# Mutating a minibinder against an Alteromonadales orphan protein

The target is an orphan protein from Alteromonadales, or possibly one domain of it.

Target sequence: MFRYNFQVLLISIIGMPFIASAQDDKLCEHLISFASKSKVGIPLKVKLINDWANLSKTCEHNEAEEGKEFCNYLIKNTSTEFMNINLSRVLSCSVNDFNLGSVHLNKISGEFSVFERPSLNQDIILNINFSIGDDVTKDFIEIKAEIEPVE

The site consists of a β-strand available for backbone pairing, flanking loops and several hydrophobic side chains. The 75-residue binder meets it with its first helix and first strand.

Starting binder: SAEEQARAYAEQLVERAREAAKHARSISLNLDIEFPDEGVTVELSIRVTKRRTADGGYEITVDYSIRVTPTDDDD

Backbone model:
């Protein structure tokens, strides 16, 4: 009867879990919430820093409460050992579906300046600055959100 | 080979960056990949910029470079 169609529907849903898993990262929700609180002239900034020598992570933020909240999340919900995995998550959240891929990286550095991200006010600029694997600089991922003056 | 892997990775990453340009003002990536079993180091640099043109459209520029060197650097 029609109830067996319900079983077929469940199989179809199970058959597409890879897409749902990629979009379920709560980091993206927290990043969007953080960035959406940007105010003109007062950038919001967090900097996740890996202190490999002490096997620890720290997160710096400016004076805003939104930075403190996002830092608390980042400390608890990112890898202490694998900063490249943390970066992949942040970049994927920042630029829809951007993927660094699976490569063994000794060093990676760069900067993304993101504008007009869906789910954010179009005036918000999201800047991701990062350096991983450098000999003298601790690994870091810096996320800055600022609103460009309109008019 | 390591060079073939790095070049394939670079071309795929360039395509991903080009697609991402819809929502980016600029993207800069510098990668250093070491393949110890093959004895090579691969350096990859990618830059994507988006600029508005005078006619109201936009222009996307993608520049990248791939350098493969021996890890021992005797050649």
């Amino acid at each position: 009867m029609f109830r067996y169609n319900f079983q077929v529907l469940l199989i179809s849903i199970i058959g597409m879990p890879f897409i749902a898993s990629a979009q379920d990262d709560k980091l993206c929700e927290h990043l969007i919430s953080f960035a959406s609180k940007s105010k003109v002239g007062i950038p919001l900034k967090v900097k996740l820093i890996n202190d490999w020598a002490n096997l620890s992570k720290t997160c710096e933020h400016n004076e805003a409460e939104e930075g403190k909240e996002f830092c608390n999340y980042l400390i608890k919900n990112t890898s202490t050992e694998f900063m490249n995995i943390n970066l992949s998550r942040v970049l994927s959240c920042s630029v829809n579906d951007f993927n660094l891929g699976s490569v063994h990286l000794n060093k990676i550095s760069g900067e993304f300046s993101v504008f007009e991200r869906p789910s954010l006010n179009q005036d918000i600029i999201l800047n991701i600055n990062f350096s991983i694997g450098d000999d003298v600089t601790k690994d870091f991922i810096e996320i800055k959100a600022e609103i460009e003056p309109v008019e | 080979s390591a060079e073939e892997q790095a070049r394939a990775y670079a071309e795929q990453l360039v395509e991903r960056a080009r697609e991402a340009a819809k929502h980016a003002r600029s993207i800069s990536l510098n990668l250093d990949i070491e393949f110890p079993d093959e004895g090579v180091t691969v350096e990859l640099s990618i830059r994507v910029t988006k600029r508005r043109t005078a006619d109201g459209g936009y222009e996307i520029t993608v520049d990248y470079s791939i350098r493969v060197t021996p890890t021992d650097d005797d050649d």

All structures and binding effects here are in silico predictions, not measurements. Each variant mutates the current lead, initially the starting binder, and is compared with it.

## 1. Tyr9→Phe/Leu13→Ser/Asn30→Leu

On the binder's helix, Tyr9 touches target Leu100 and Val103 and hydrogen-bonds to the former's backbone, while Leu13 touches target Phe98 and Leu100. On its strand, Asn30 pairs backbones with target Ser109.

The variant ranks far lower. Phe9 keeps only target Val103, Ser13 makes no lasting contact, and Leu30 pairs with target Gly110. A looser hold on the loop may be responsible, though no mutation is isolated.

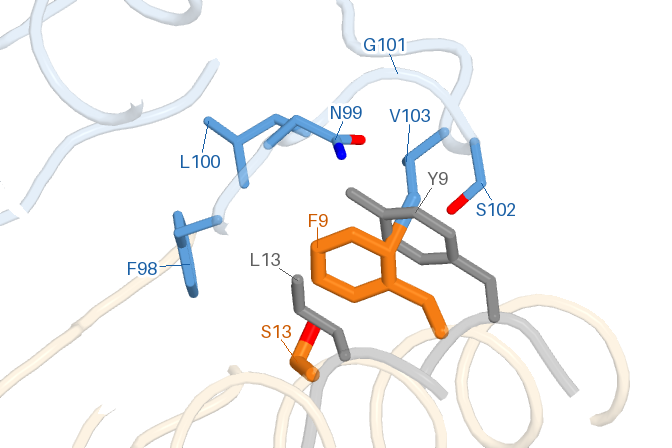
Tyr9→Phe/Leu13→Ser, with old side chains in gray and new in orange, beside target residues including Phe98, Leu100 and Val103 in blue. In every panel, a dashed line is a polar contact in that particular model; the text follows the consensus of the predictions, so the two can differ.

## 2. Asp32→Pro

Binder strand residue Asp32 pairs with the backbone of target Asn106 and Lys107 and rests against the latter.

Proline underperforms in silico. It still touches Lys107, but the pairing disappears, probably because proline lacks an amide hydrogen and constrains the strand.

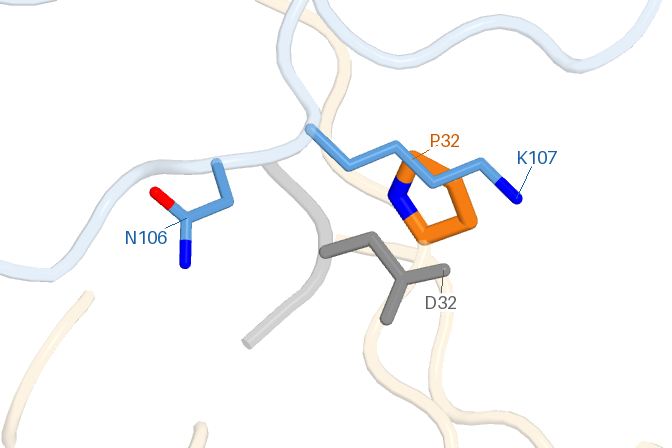
Asp32→Pro beside target Asn106 and Lys107.

## 3. Arg16→Gln/Asn30→Pro/Asp32→Glu

Binder helix residue Arg16 lies against target Phe98 and hydrogen-bonds to the backbone of Asn99 and Leu100. Binder Asn30 and Asp32 pair with target Ser109 and Asn106–Lys107, respectively.

This combination ranks lower. Gln16 contacts target Phe98 and Asn99 but misses Leu100. Binder Pro30 pairs with target Glu111, and Glu32 with target Ser109, suggesting that the strand has slipped by two residues.

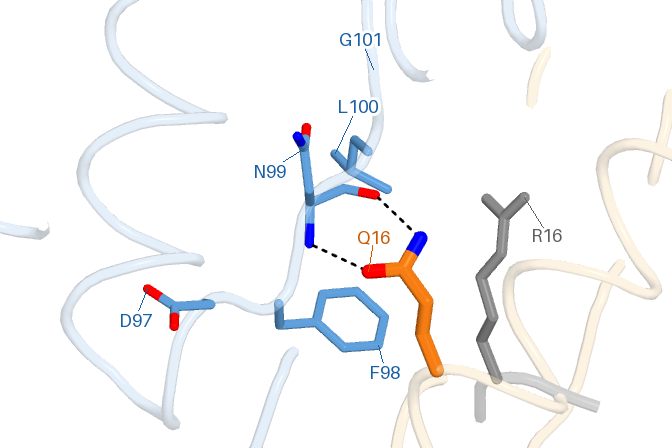
Arg16→Gln near target Phe98, Asn99 and Leu100.

## 4. His23→Asn/Ser28→Pro/Arg51→Thr

At the end of the binder's helix, His23 hydrogen-bonds to the backbone of target Phe115 and Glu116 and touches Pro118. Binder Ser28 pairs with target Glu111, while Arg51, on the binder's second strand, has no regular partner.

The trio underperforms badly in silico. Asn23 retains only the bond to target Phe115, Pro28 still bonds to target Glu111, and Thr51 remains unengaged. The lost histidine contacts and a mid-strand proline could both contribute.

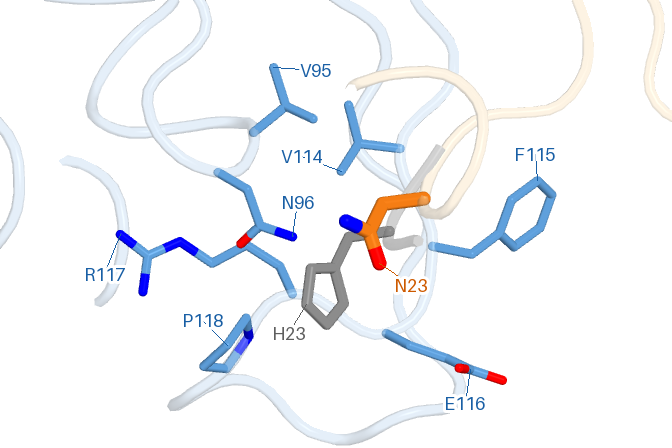
His23→Asn near target Phe115, Glu116 and Pro118.

## 5. Ala20→Leu/Asn30→Thr/Asp32→Ser

Ala20, on the binder's helix, touches target Val95. Binder Asn30 and Asp32 pair along the target strand.

The result ranks lower. Leu20 adds target Phe112 and Thr30 keeps its pairing, but Ser32 loses the bond to target Asn106. That loss may outweigh the added packing.

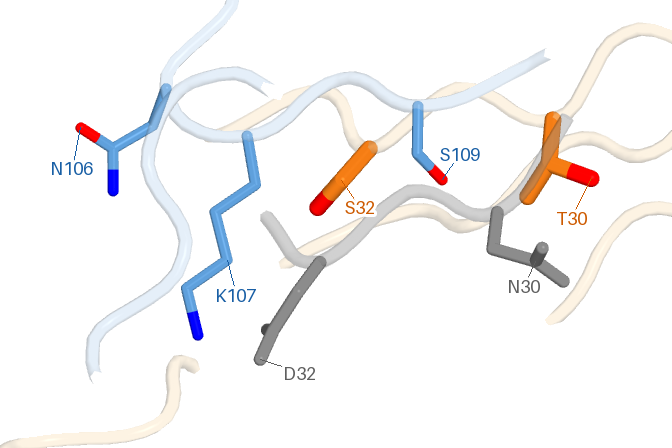
Asn30→Thr/Asp32→Ser alongside target Asn106, Lys107 and Ser109.

## 6. Arg25→Tyr

Early in the binder's strand, Arg25 pairs with target Ser113 and forms a salt bridge with target Glu148.

The ranking hardly moves. Tyr25 instead meets target Val95, Val114, Arg117 and Pro118 and hydrogen-bonds to the Asn96 backbone, apparently an even trade.

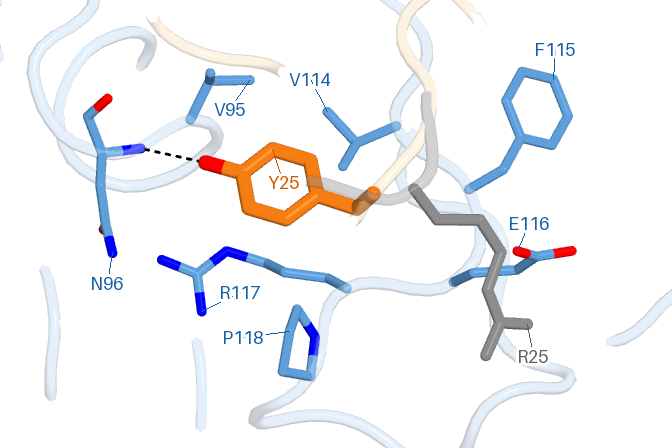
Arg25→Tyr among target Val95, Asn96, Val114 and Pro118, with the old binder overlaid on the new pose.

## 7. Arg25→His

Histidine replaces the same binder arginine, the partner of target Ser113 and Glu148.

This variant ranks about level with the current lead. His25 touches only target Glu116, so the salt bridge appears dispensable.

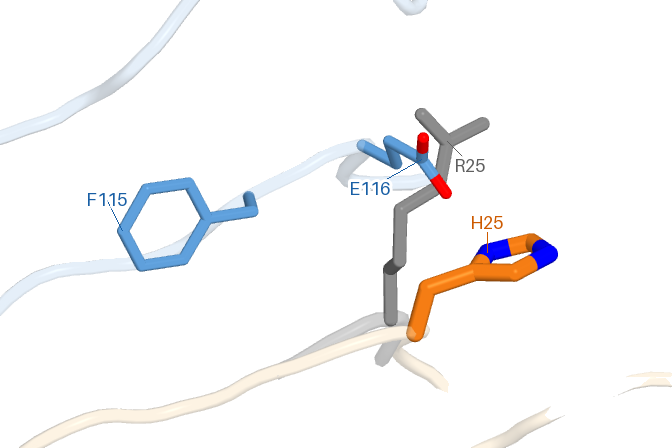
Arg25→His near target Phe115 and Glu116, with the old binder overlaid on the new pose.

## 8. Asn30→Thr/Leu31→Ile/Asp63→Glu

Binder Asn30 pairs with target Ser109, and Leu31 nestles against target Leu105 and Ile108. Asp63, on the binder's third strand, makes no lasting contact.

In silico, the variant underperforms. The pose shifts: Thr30 pairs with target Glu111, Ile31 moves to target Phe130, and Glu63 stays unengaged. Branching close to the backbone may fit poorly at position 31, but the mutations are not tested separately.

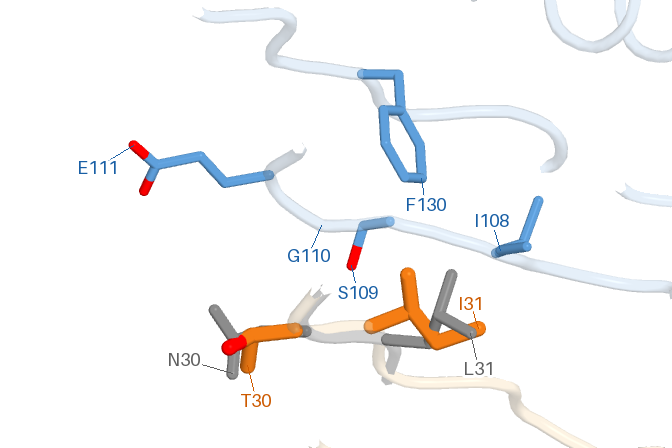
Asn30→Thr/Leu31→Ile near target Ile108, Glu111 and Phe130, with the old binder overlaid on the new pose.

## 9. Ser28→Pro

Binder Ser28, the backbone partner of target Glu111, now changes alone.

The design ranks far lower, and no reliable binding pose emerges. Proline probably disrupts the middle of the paired strand, which could also account for variant 4.

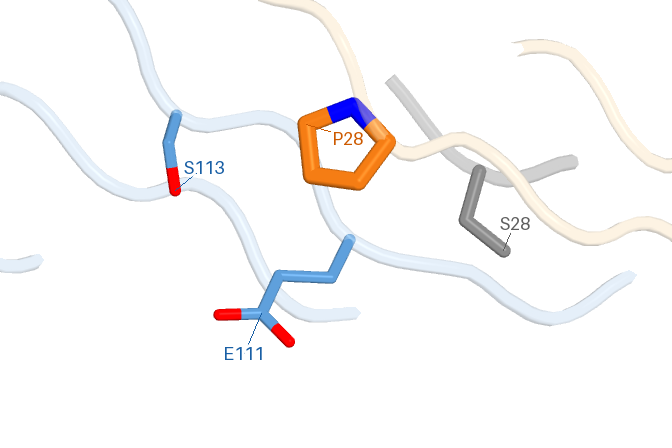
Ser28→Pro beside target Glu111 and Ser113.

## 10. Glu34→Arg

Glu34, late in the binder's strand, only grazes target Asn106.

Reversing the charge leaves the ranking essentially unchanged. Arg34 rests against that asparagine, and charge seems to matter little here.

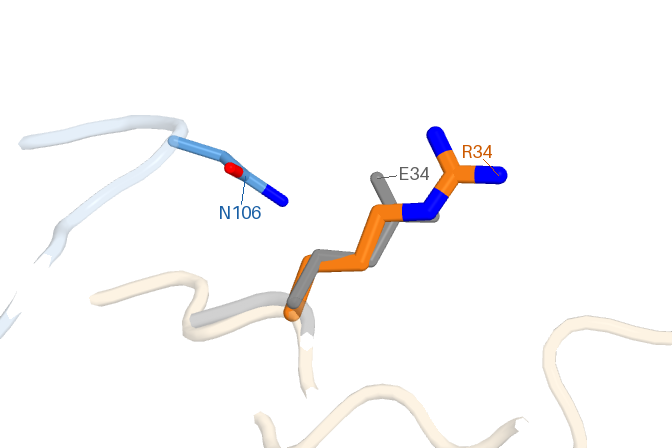
Glu34→Arg beside target Asn106.

## 11. Leu13→Met/Arg25→His/Glu34→Lys

In the binder, Leu13 touches target Phe98 and Leu100, Arg25 engages target Ser113 and Glu148, and Glu34 brushes target Asn106.

The variant roughly ties with the current lead. Met13 loses target Phe98, His25 trades the salt bridge for target Phe115, and Lys34 pairs with target His104 and touches Asn106. Binder Leu29 also leaves target Phe112. Gains and losses plausibly cancel.

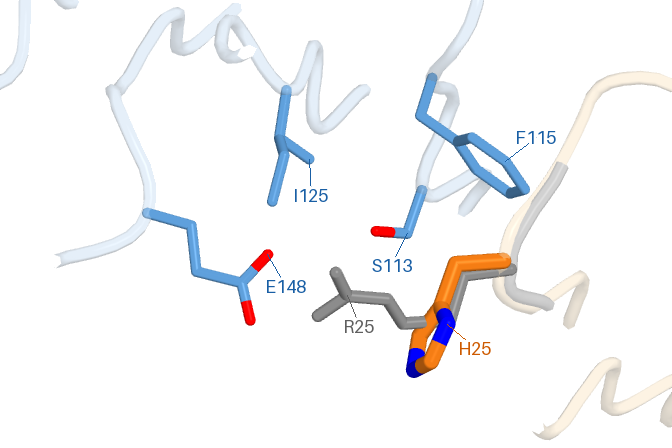
Arg25→His near target Ser113, Phe115 and Glu148.

## 12. Tyr9→Asn/Arg16→Phe/Ile33→Asp

Binder Tyr9 and Arg16 hydrogen-bond to the target loop around Leu100, while binder strand residue Ile33 touches target Leu105.

This set falls far lower in the ranking, with no dependable pose. Contacts cannot explain the result, though removing arginine's hydrogen-bond donors and placing a charge beside leucine are plausible costs.

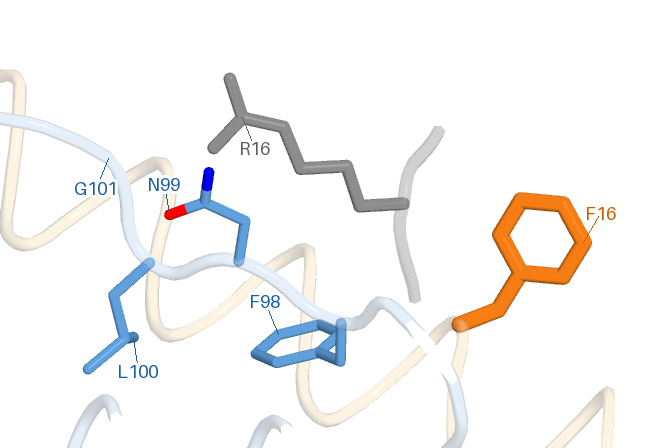
Arg16→Phe near target Phe98, Asn99 and Leu100, with the variant overlaid on the earlier pose.

## 13. Ala17→Trp/Ala24→Asn/Ile33→Trp

Ala17 in the binder's helix grazes target Phe98, and Ala24 in the following loop skims target Ser113–Phe115. Binder Ile33 touches target Leu105.

The bulkier design underperforms in silico. Trp17 meets target Phe98, Asn24 reaches target Val95, and Trp33 adds target Val103. Binder Ala20 loses Val95, however, which may reflect crowding.

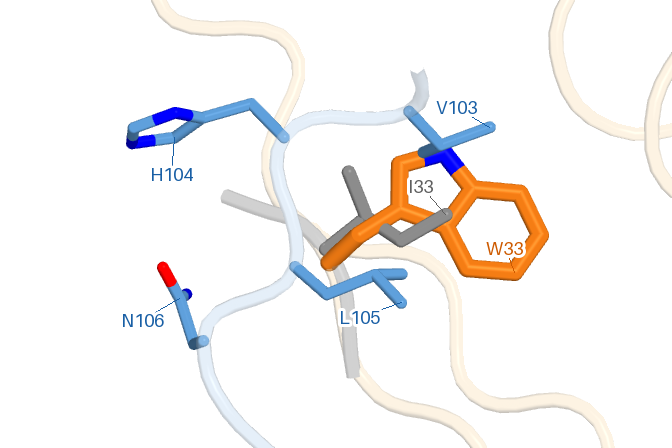
Ile33→Trp beside target Val103 and Leu105.

## 14. Asp32→Glu

Binder Asp32 pairs with target Asn106 and Lys107 but packs against only the lysine.

Glutamate outperforms it in silico, and this variant becomes the current lead. Glu32 keeps the pairing and lies against both residues, while binder Arg25 gains target Phe115. The extra methylene probably improves packing at the same charge.

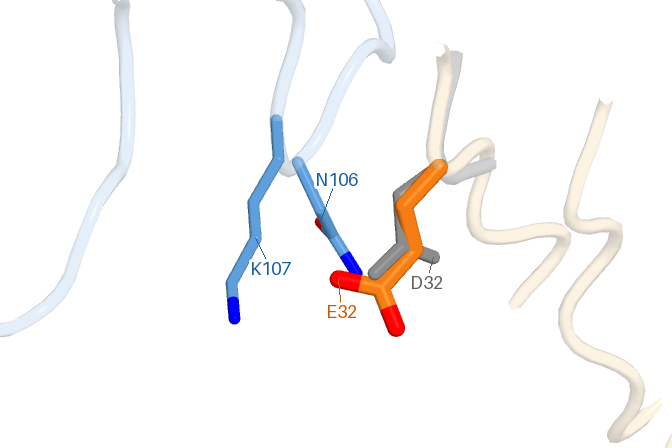
Asp32→Glu beside target Asn106 and Lys107, with the old binder overlaid on the new pose.

## 15. Glu34→His

In the current lead, Glu34 touches and hydrogen-bonds to target Asn106.

Histidine ranks about the same. It keeps the contact without the hydrogen bond, suggesting that this bond contributes little.

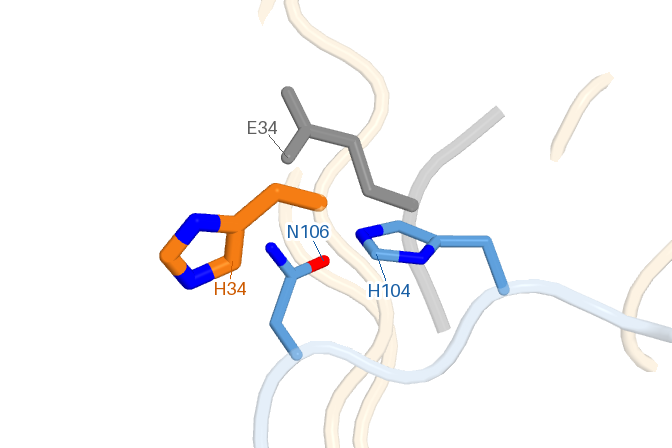
Glu34→His near target His104 and Asn106.

## 16. Ile27→Leu/Leu29→Met/Ile33→Ser

These residues line the binder strand's hydrophobic face. Ile27 meets target Phe112; Leu29 meets target Phe98, Ile108, Phe112 and Phe130; and Ile33 meets target Leu105.

The variant underperforms by a wide margin in silico. The binder adopts another pose, with none of these positions steadily engaged. The hydrophobic face likely helps position the strand.

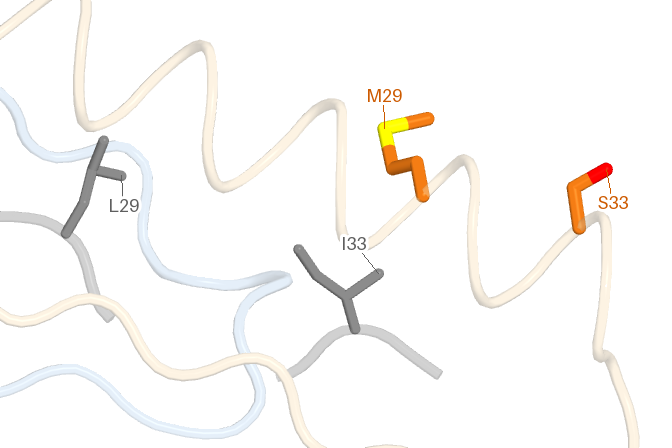
Leu29→Met/Ile33→Ser, with the old binder overlaid on the new pose and no target residue near enough to draw.

## 17. Ser26→Leu/Asn30→Glu/Glu34→Asp

Along the binder's strand, Ser26 pairs with target Ser113, Asn30 pairs with target Ser109, and Glu34 contacts target Asn106.

This combination ranks higher and becomes the current lead. Both pairings persist, Leu26 adds packing against target Glu111, and Asp34 holds target Asn106 while pairing with His104. Added packing and a longer paired stretch may both help, but no single mutation can be credited.

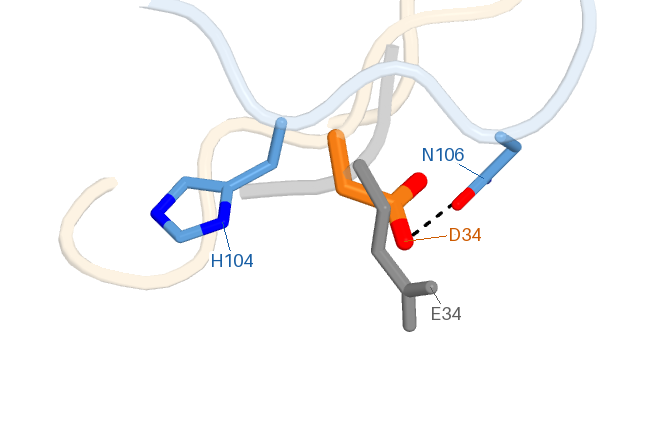
Glu34→Asp beside target His104 and Asn106.

## 18. Glu30→Arg/Ile33→Lys/Asp34→Ile

In the binder, Glu30 pairs with target Ser109, Ile33 touches target Val103 and Leu105, and Asp34 bonds to target His104 and Asn106.

The variant ranks far lower. The pose changes, and all three positions lose steady contact. Lysine facing a hydrophobic patch is a plausible cause, although it is not tested alone.

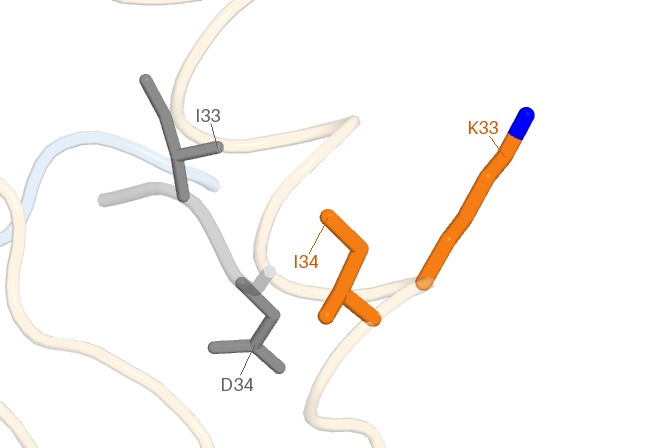
Ile33→Lys/Asp34→Ile, with the old binder overlaid on the new pose and no target residue near enough to draw.

## What the predictions favor

Variant 17 is the best overall. It carries Ser26→Leu/Asn30→Glu/Asp32→Glu/Glu34→Asp, ranks far higher than the start and has a confidently predicted interface.

Final binder: SAEEQARAYAEQLVERAREAAKHARLISLELEIDFPDEGVTVELSIRVTKRRTADGGYEITVDYSIRVTPTDDDD

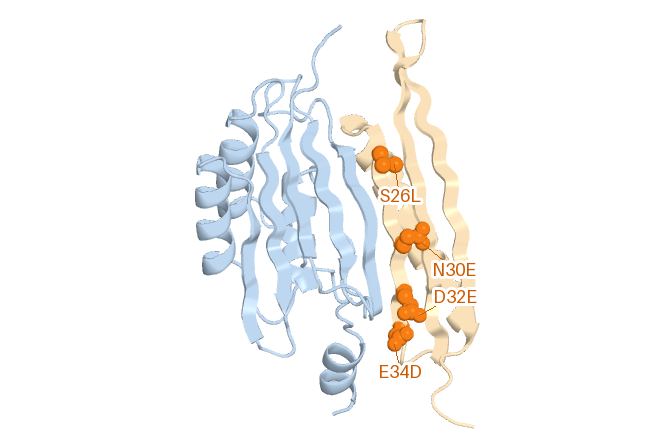
The final complex, with the target pale blue, the binder pale orange and side chains changed from the start as orange spheres.

The predictions favor a binder strand that pairs along target His104–Ser113 and presents a hydrophobic face. Binder Ile27 and Leu29 cover target Phe112, with Leu29 also reaching target Ile108 and Phe130. Binder Leu31 and Ile33 cover the patch around target Leu105. On the strand's other face, glutamate is favored over aspartate at 32, and Leu26, Glu30 and Asp34 are favored as a group. Binder positions 25 and 34 tolerate varied side chains.

On the helix, the favored design keeps the hydrogen-bond donors Tyr9 and Arg16 and hydrophobic Leu13 against target Phe98–Val103. It also keeps small Ala20 by target Val95 and His23 by target Pro118. The evidence for these comes only from combined mutations.

The predictions argue against proline in the paired strand and against combinations that shift its register. They also caution against polar or charged side chains at binder position 33: every variant with one ranks far lower, though each carries other mutations too.